# Side-chain recognition between a minibinder and a cupin

The target is a cupin from Pseudomonadota.

Target sequence: MRPFMLTTSLLLATTGTLMAQDPKAGHAMRADQLQWGAAPSVLPKGAQLAVLSGDPSKTGPFTIRLKAPADYKIPAHSHPTAERVTVISGEFNFGMGDKLDQAKAEKLASGGFVDLPANMNHFAFMGPETVVQIDSEGPFVIKYANPADDPSKSQ

Starting binder sequence: MKSPYASVRISKKTYEKAARLAKGKGTEEDLKEVKKEAKRNAKKKKKGIPSEPDEAYVFVKIR

The predicted pose of the binder on its target:
């Protein structure tokens, strides 16, 4: 392979990176290019988060993925915007209400989709390790239906 | 594993601003005030100062 770095010459500017390998060049990302990190402490421990597009800390649309470990549970909570959830892998169990109730959950497998309404309390739990993609609008906000369910509280 | 975002407590008044921003109805001043309260509350938590009762948490970028 000839390094195109020499053709960018002054060796400073243009980089020899193939455009297909640079996720910024077209916002295209292969699954193996996702940059996973720990989810913020407002979510129960063990979840990981990757950003595909936008920025959930800023205004405007964003796309993230959440990787939840086996048996992960998210207590009832809401957002000020709708949350569009697509199941990438695993099983996404969800329901509406102020209390996580596994008997009332609906199960979605890979390829499943749900649009969770703004300001409506919902809960989720996973059996196996599960990856979901979430589309919404930032700044992303989470409000637990019951403050005692907030996993980030150490008061 | 390192988190790209923190979650920071916000008051009810600031929640309403964040909600307007997310719906595309907020102003630049609304965003500034959300960030200001989030920064202030993150500082209080770091110092161990008791916080007001939570209304919600907002994502803020680390770095």
């Amino acid at each position: 392979m000839r390094p195109f770095m020499l053709t960018t010459s002054l060796l400073l500017a243009t980089t020899g990176t193939l455009m297909a390998q640079d996720p910024k060049a077209g916002h295209a990302m292969r699954a193996d290019q996702l940059q996973w990190g720990a989810a913020p402490s407002v979510l129960p421990k063990g979840a990981q988060l990757a950003v595909l597009s936008g920025d959930p800390s800023k205004t405007g649309p964003f796309t993230i993925r959440l990787k939840a470990p086996a048996d992960y549970k998210i207590p009832a909570h809401s957002h000020p915007t709708a949350e569009r959830v697509t199941v990438i892998s695993g099983e996404f169990n969800f329901g509406m209400g102020d209390k996580l109730d596994q008997a009332k959950a609906e199960k979605l497998a890979s390829g499943g989709f749900v649009d969770l309404p703004a300001n409506m309390n919902h809960f989720a739990f996973m059996g196996p390790e599960t990856v979901v993609q979430i589309d919404s609008e930032g700044p992303f906000v989470i409000k637990y239906a019951n403050p005692a369910d907030d996993p980030s509280k150490s008061q | 594993m390192k988190s790209p975002y923190a979650s920071v407590r916000i008051s009810k008044k600031t929640y309403e601003k964040a909600a307007r921003l997310a719906k595309g109805k907020g102003t630049e001043e609304d965003l500034k005030e959300v960030k200001k309260e989030a920064k202030r509350n993150a500082k209080k938590k770091k110092k161990g100062i008791p916080s007001e009762p939570d209304e919600a948490y907002v994502f803020v970028k680390i770095r």

All structures and binding effects here are computed estimates, which only experiment could confirm.

## 1. Y15W

The predicted effect of Y15W on binding is negative, so the starting design remains the incumbent, or best design so far. Tyr15, in the binder's first helix, lies against target Pro80, Val141 and Lys143 and hydrogen-bonds to Asn119. Tryptophan retains only Pro80 and Val141, perhaps because its larger ring fits awkwardly and has no hydroxyl.

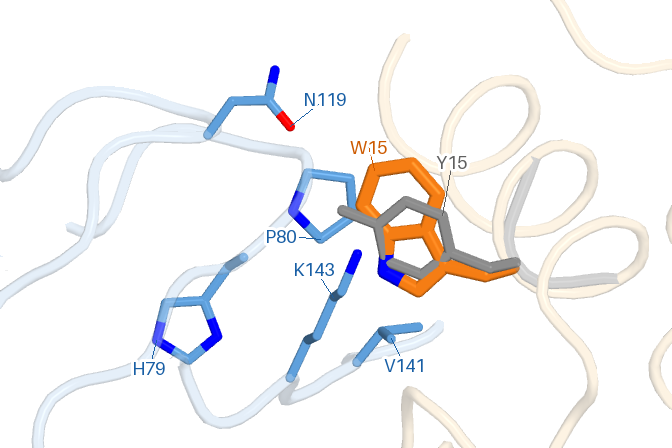
Y15W near target Pro80, Asn119, Val141 and Lys143, with the old side chain gray, the new one orange and target residues blue. Dashes in these pictures mark polar contacts in a single prediction; the description keeps to bonds found in a majority of the models.

## 2. A22Q

Once A22Q is introduced, the modelled interaction weakens sharply, and no reliable complex emerges. Ala22, also in the first helix, grazes target Thr81, Glu137, Gly138 and Pro139. A space that accepts a methyl group may be too shallow for glutamine.

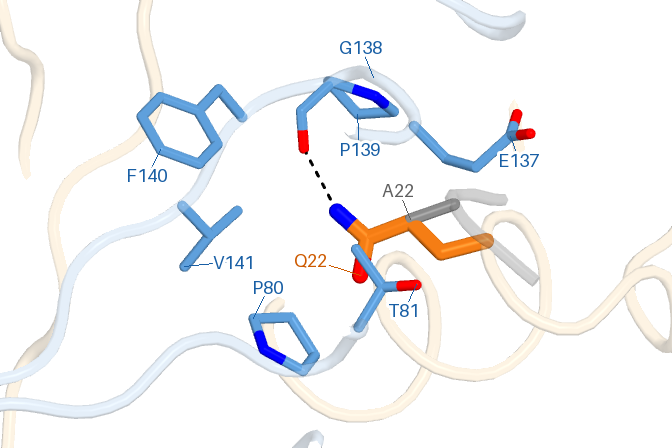
A22Q beside target Thr81, Glu137, Gly138 and Pro139.

## 3. S7P and D54K

For the S7P/D54K mutant, predicted affinity falls steeply, and its placement becomes uncertain. Ser7, on the binder's first strand, hydrogen-bonds to target Ser41 and the Val42 backbone, whereas binder loop residue Asp54 has no lasting target contact. Proline could distort the strand, but the accompanying charge reversal may also contribute.

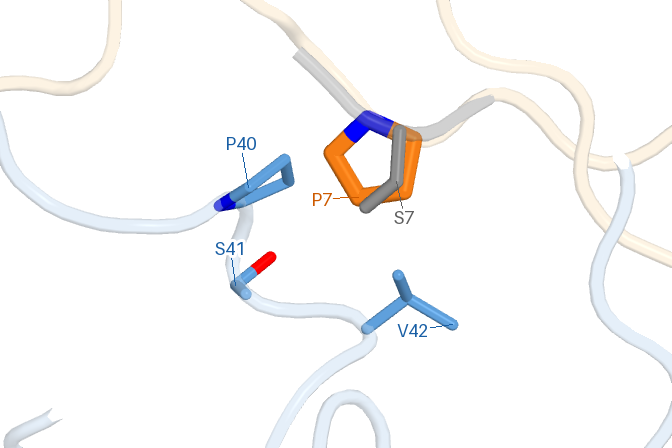
S7P beside target Pro40, Ser41 and Val42.

## 4. S7Q

Introduced into the incumbent, S7Q produces a large computed loss in binding and leaves no dependable pose. Glutamine can form hydrogen bonds, but its amide sits farther from the backbone than serine's hydroxyl and probably cannot reproduce the short links to target Ser41 and Val42.

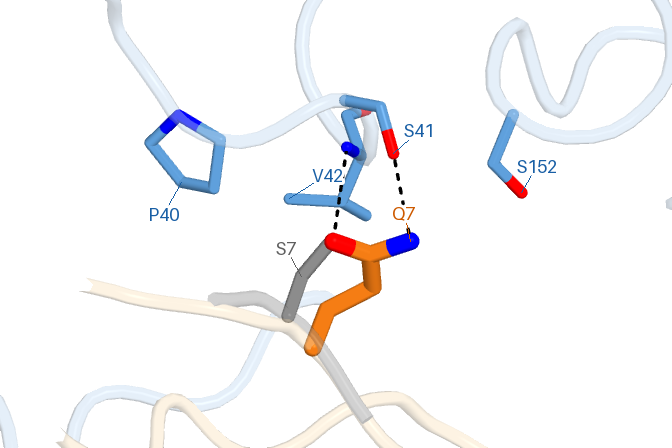
S7Q near target Pro40, Ser41, Val42 and Ser152.

## 5. K23E

The predicted binding outlook for K23E is negative. From the binder's first helix, Lys23 brushes target Pro80, Thr81 and Asn119; glutamate brushes only Pro80. No salt bridge to the target is lost, so lysine's reach or charge may help in ways these light contacts do not reveal.

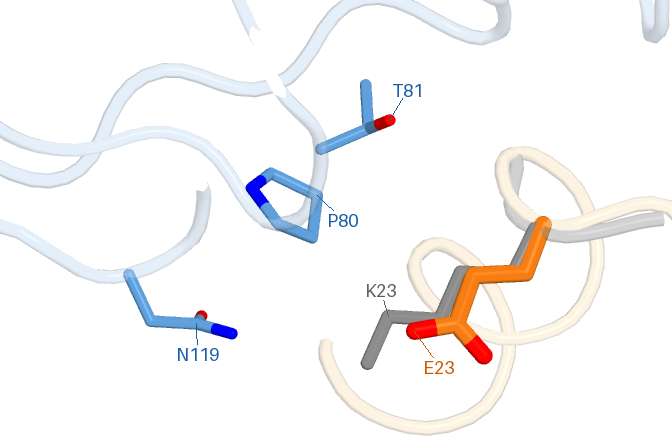
K23E near target Pro80, Thr81 and Asn119.

## 6. S7L

Compared with the incumbent, S7L produces tighter predicted binding and is carried forward. Leucine gives up serine's hydrogen bonds but nestles against target Pro40, Val42, Leu43 and Ile142. Burying this nonpolar patch plausibly repays the loss, as polar glutamine could not.

Nearby, binder Phe59 trades target Ile142 for Leu49 and Ser57. Binder Lys2 loses its backbone hydrogen bond to target Ala38, and binder Pro4 its contact with target Gly37.

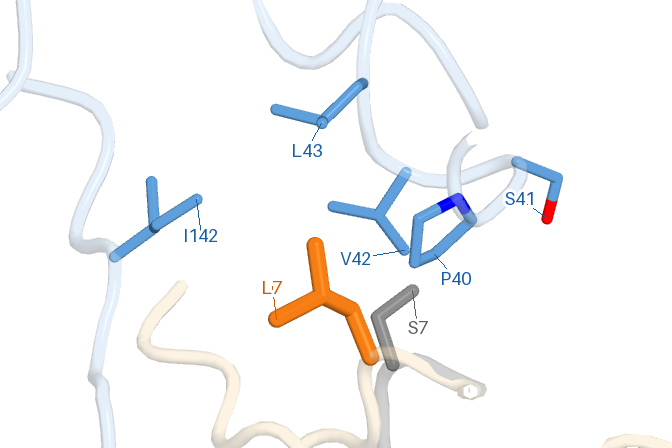
S7L among target Pro40, Ser41, Val42, Leu43 and Ile142.

## 7. L21N

The computed effect of L21N on binding is strongly negative. Leu21, in the first helix, rests on target Thr59 and Pro139. Asparagine still meets Pro139 and hydrogen-bonds to Thr59, while binder Leu31 also reaches Pro139. These additions apparently cannot replace leucine's hydrocarbon surface, and the amide may be costly to strip of water.

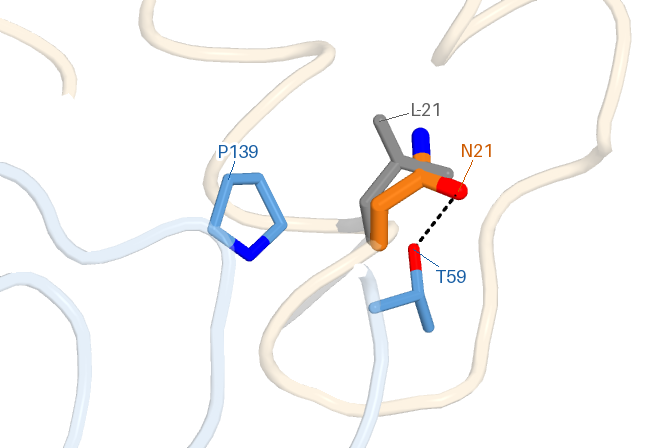
L21N beside target Thr59 and Pro139.

## 8. K2S and K23F

Once K2S and K23F are introduced, the predicted interaction weakens. Near the binder's N-terminus, Lys2 skims target Gly37 and Ala38, and serine skims only Ala38. Binder Phe23 presses more firmly on target Pro80 and Thr81 than lysine does. The added packing brings no net benefit, although neither mutation can be blamed alone.

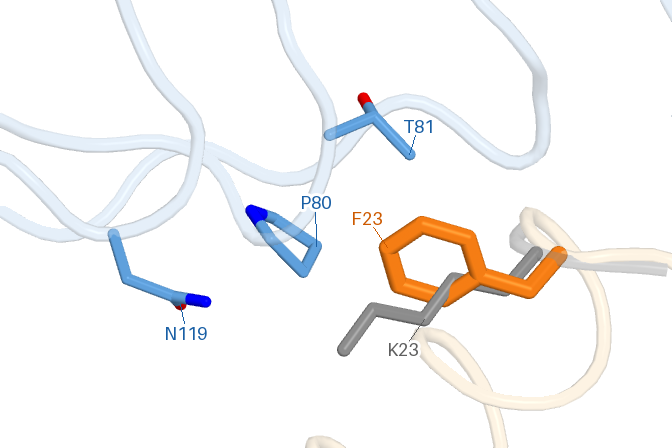
K23F near target Pro80, Thr81 and Asn119.

## 9. K45V

For the K45V mutant, modelled affinity falls relative to the incumbent. Lys45, in the binder's second helix, lightly touches target Ser41 and Val42, while valine makes no persistent contact. So small a change explains little; valine's poor suitability for helices may matter more.

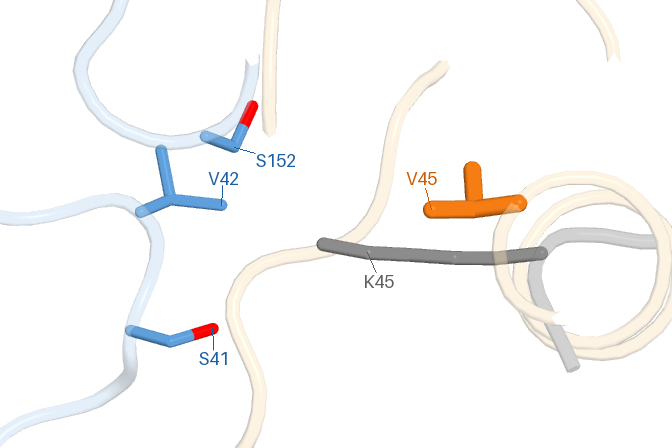
K45V near target Ser41, Val42 and Ser152.

## 10. M1T and L7A

Introduced together, M1T and L7A produce a predicted loss in binding. Terminal Met1 lies against target Gly37, Ala38 and Gln48; threonine instead makes a backbone hydrogen bond to Ala38. Alanine reaches only Val42 of the target patch that leucine covers, and binder Phe59 shifts from target Leu49 and Ser57 back to Ile142. Both mutations remove nonpolar surface, so either could be responsible.

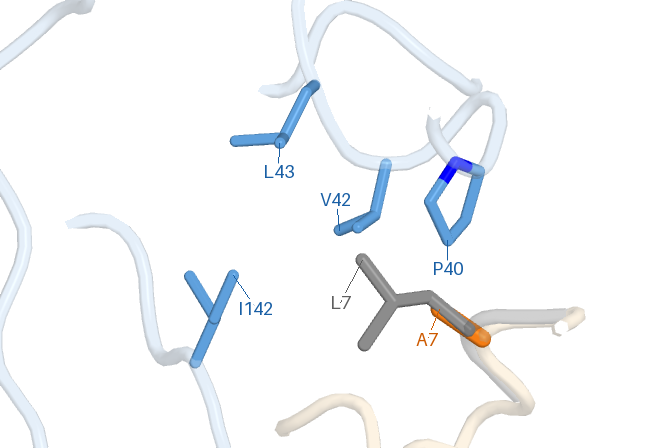
L7A facing target Pro40, Val42, Leu43 and Ile142.

## 11. L7F

For L7F, the computed binding outlook is unfavorable. Phenylalanine meets the same target residues as leucine, but binder Ser3 loses its hydrogen bond and packing with target Ala38, and binder Tyr5 loses target Leu49. The bulkier ring may displace the binder's N-terminal segment, suggesting that size matters here alongside hydrophobicity.

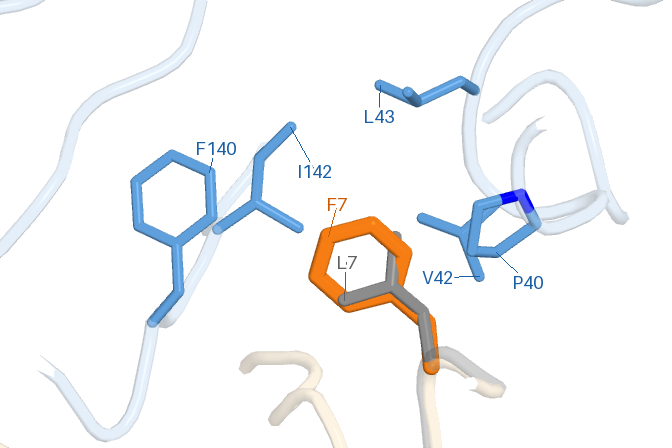
L7F among target Pro40, Val42, Leu43, Phe140 and Ile142.

## 12. Y15T and F59W

Y15T with F59W produces tighter modelled binding, and this mutant becomes the incumbent. Thr15 abandons tyrosine's contact with target Pro80 and hydrogen bond to Asn119, merely grazing Val141. On the binder's second strand, Trp59 preserves phenylalanine's packing against target Pro40, Leu49, Pro56 and Phe140 and its backbone hydrogen bond to Phe140, though it loses Ser57.

Elsewhere, binder Lys2 regains its backbone bond to target Ala38, and binder Tyr5 and Ala22 settle against target Pro40 and Glu137, respectively. Binder Leu21 loses target Thr59. Tryptophan may fill its hydrophobic site better, or threonine may let the helix reseat; the pair does not separate these explanations.

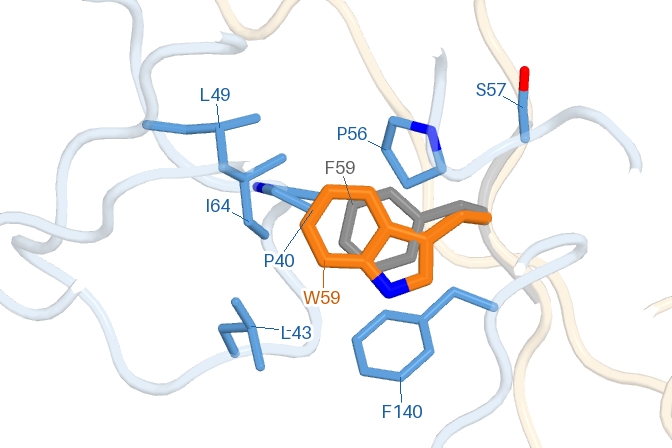
F59W among target Pro40, Leu43, Leu49, Pro56 and Phe140.

## 13. K45Q

The predicted effect of K45Q on binding is positive, and the mutation is retained. Like valine, glutamine loses lysine's faint contacts with target Ser41 and Val42, but a hydrogen bond now appears between binder Ser51 and target Lys153. The benefit seems indirect, perhaps because glutamine suits the helix better than valine while also removing a positive charge.

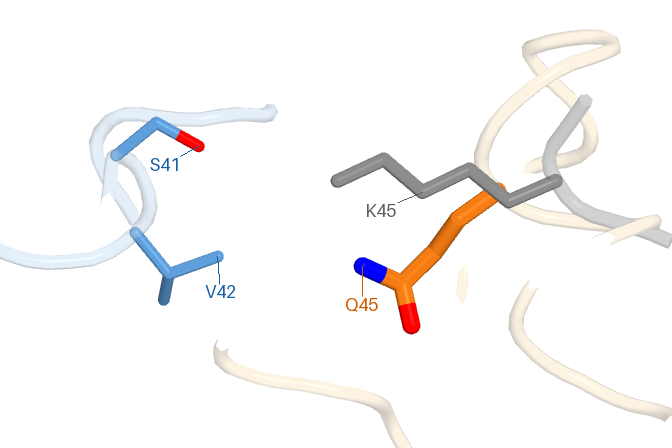
K45Q near target Ser41 and Val42.

## 14. I10L

Once I10L is introduced, the computed interaction weakens greatly, with no trustworthy pose. Ile10, on the first strand, makes only glancing contact with target Val141, which hardly explains the result. Isoleucine's branching next to the backbone favors strands and may support the binder's own fold.

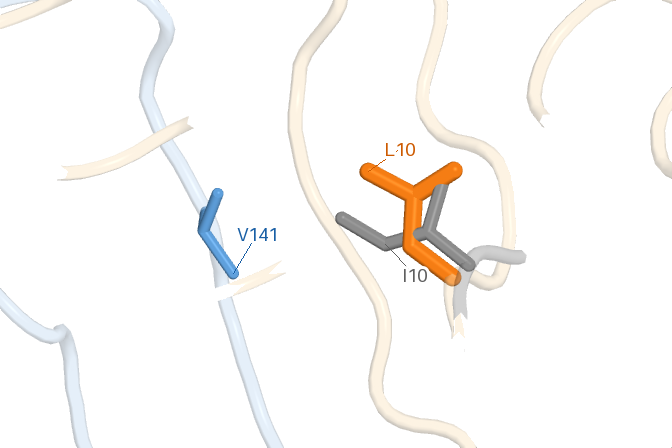
I10L near target Val141, overlaid on the incumbent's pose.

## 15. Y57R

For the Y57R mutant, predicted affinity drops. Tyr57, on the second strand, lies against target Val42 and Asp150 and hydrogen-bonds to Asp150 and Ser152. Arginine keeps Val42 and a backbone bond to target Ile142, and forms a salt bridge with Asp150, but loses Ser152. Binder Lys2 and Ser51 also lose their hydrogen bonds to the target. The charge pair seems a poor substitute for a rigid ring that both packs and positions a hydroxyl.

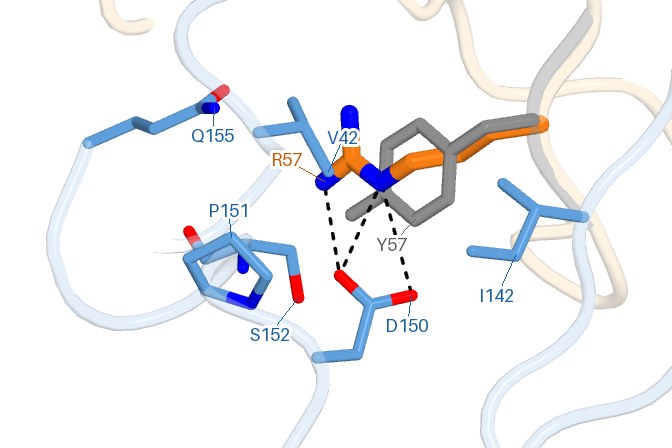
Y57R near target Val42, Ile142, Asp150 and Ser152.

## 16. L21K and A56S

Introduced into the incumbent, L21K and A56S produce a large predicted loss in binding, and no credible complex forms. Binder Leu21 covers target Pro139, while Ala56, on the second strand, sits against target Lys143. Both replacements make nonpolar contact points polar. The earlier L21N result makes lysine a suspect without clearing serine.

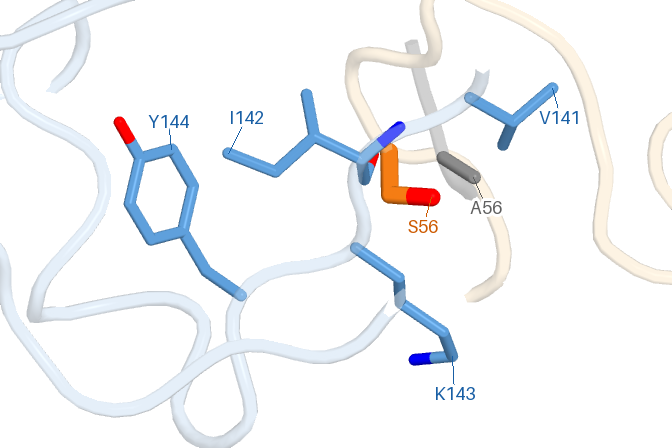
A56S near target Val141, Ile142 and Lys143, overlaid on the incumbent's pose.

## 17. Y57N and V58A

The modelled binding outlook for Y57N with V58A is very poor, with no well-defined pose. Asparagine removes the ring that spans target Val42 and Asp150, and alanine trims the binder side chain resting on target Val141. Both also favor strands less than the residues they replace, so together they may undermine backbone pairing with the target.

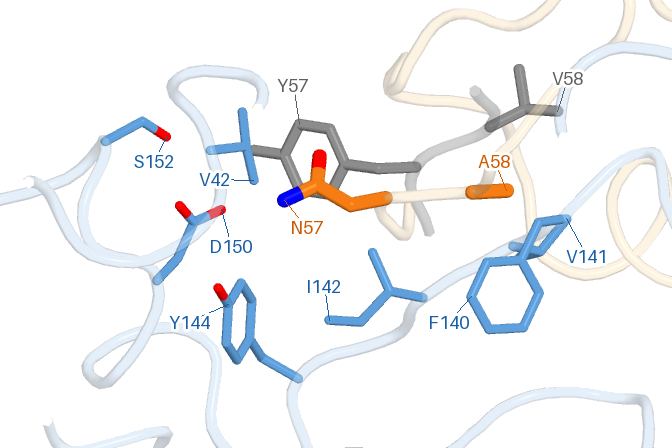
Y57N and V58A near target Val42, Val141, Asp150 and Ser152, overlaid on the incumbent's pose.

## 18. I10F

Compared with the incumbent, I10F produces much looser predicted binding. Phenylalanine loses isoleucine's light touch on target Val141, and binder Met1 leaves target Gly37, Ala38 and Gln48. Binder Pro53 gains a hydrogen bond to target Lys143 through its backbone, and binder Tyr57 meets target Tyr144, without compensating. Alongside I10L, this suggests that isoleucine's particular shape holds the binder in a suitable conformation.

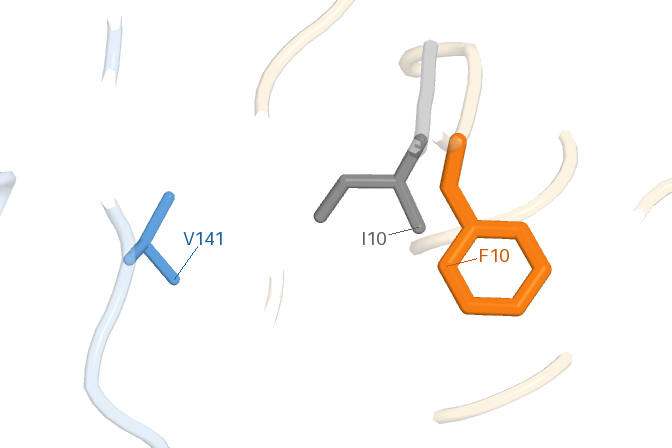
I10F near target Val141.

## 19. P4K and Y5R

The computed effect of P4K with Y5R is strongly negative, and the binder cannot be placed reliably. Binder loop residue Pro4 just brushes target Ala38. Tyr5, on the first strand, lies against target Pro40, Leu49, Val51, Asp55, Pro56 and Ser57 and hydrogen-bonds to Asp55. Arginine probably suits this largely nonpolar site poorly, although losing proline's rigidity could also contribute.

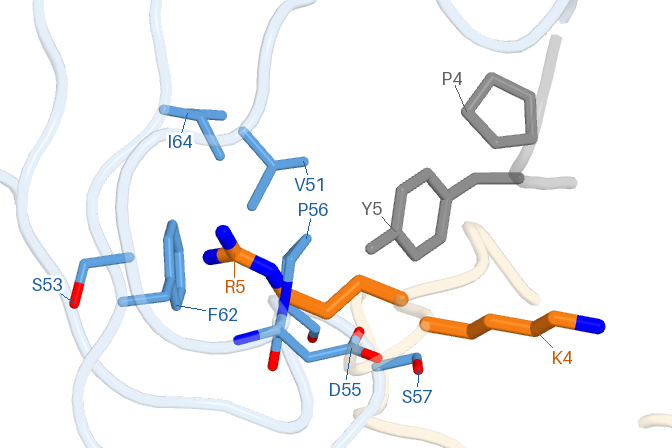
P4K and Y5R near target Val51, Asp55, Pro56 and Ser57, overlaid on the incumbent's pose.

## What this target wants from a binder

The best design is mutant 13, carrying S7L, Y15T, K45Q and F59W. It is predicted to bind far better than the starting design, through a confidently modelled interface.

Final binder sequence: MKSPYALVRISKKTTEKAARLAKGKGTEEDLKEVKKEAKRNAKKQKKGIPSEPDEAYVWVKIR

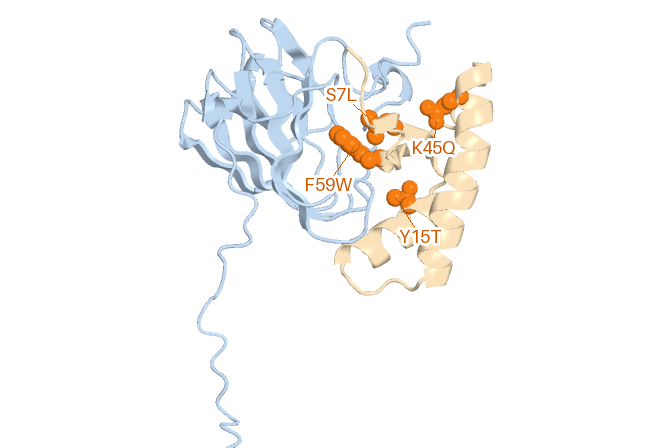
The final complex, with the target pale blue, the binder pale orange and the side chains that differ from the start as orange spheres.

The predictions favor a binder strand that pairs with the target's backbone at Phe140 and Ile142, through binder positions 59 and 57. Position 57 prefers tyrosine, which reaches target Asp150 and Ser152, and binder Val58 covers target Val141. Position 59 carries a large aromatic against target Pro40, Leu43, Leu49, Pro56 and Phe140, with tryptophan tested only alongside Thr15.

On the binder's other strand, the models favor leucine at 7 for the hydrophobic patch around target Val42, and retain tyrosine at 5 beside target Asp55, which also forms a salt bridge with binder Lys61. The first helix does best with leucine at 21 over target Pro139, a small residue at 22 and lysine at 23. Binder Ile10 and Gln45 appear to help indirectly.

The predictions argue against extra bulk at binder positions 7, 10, 15 and 22, polar replacements for Leu21, and valine at 45. They also caution against trading well-fitted packing for a new hydrogen bond or salt bridge.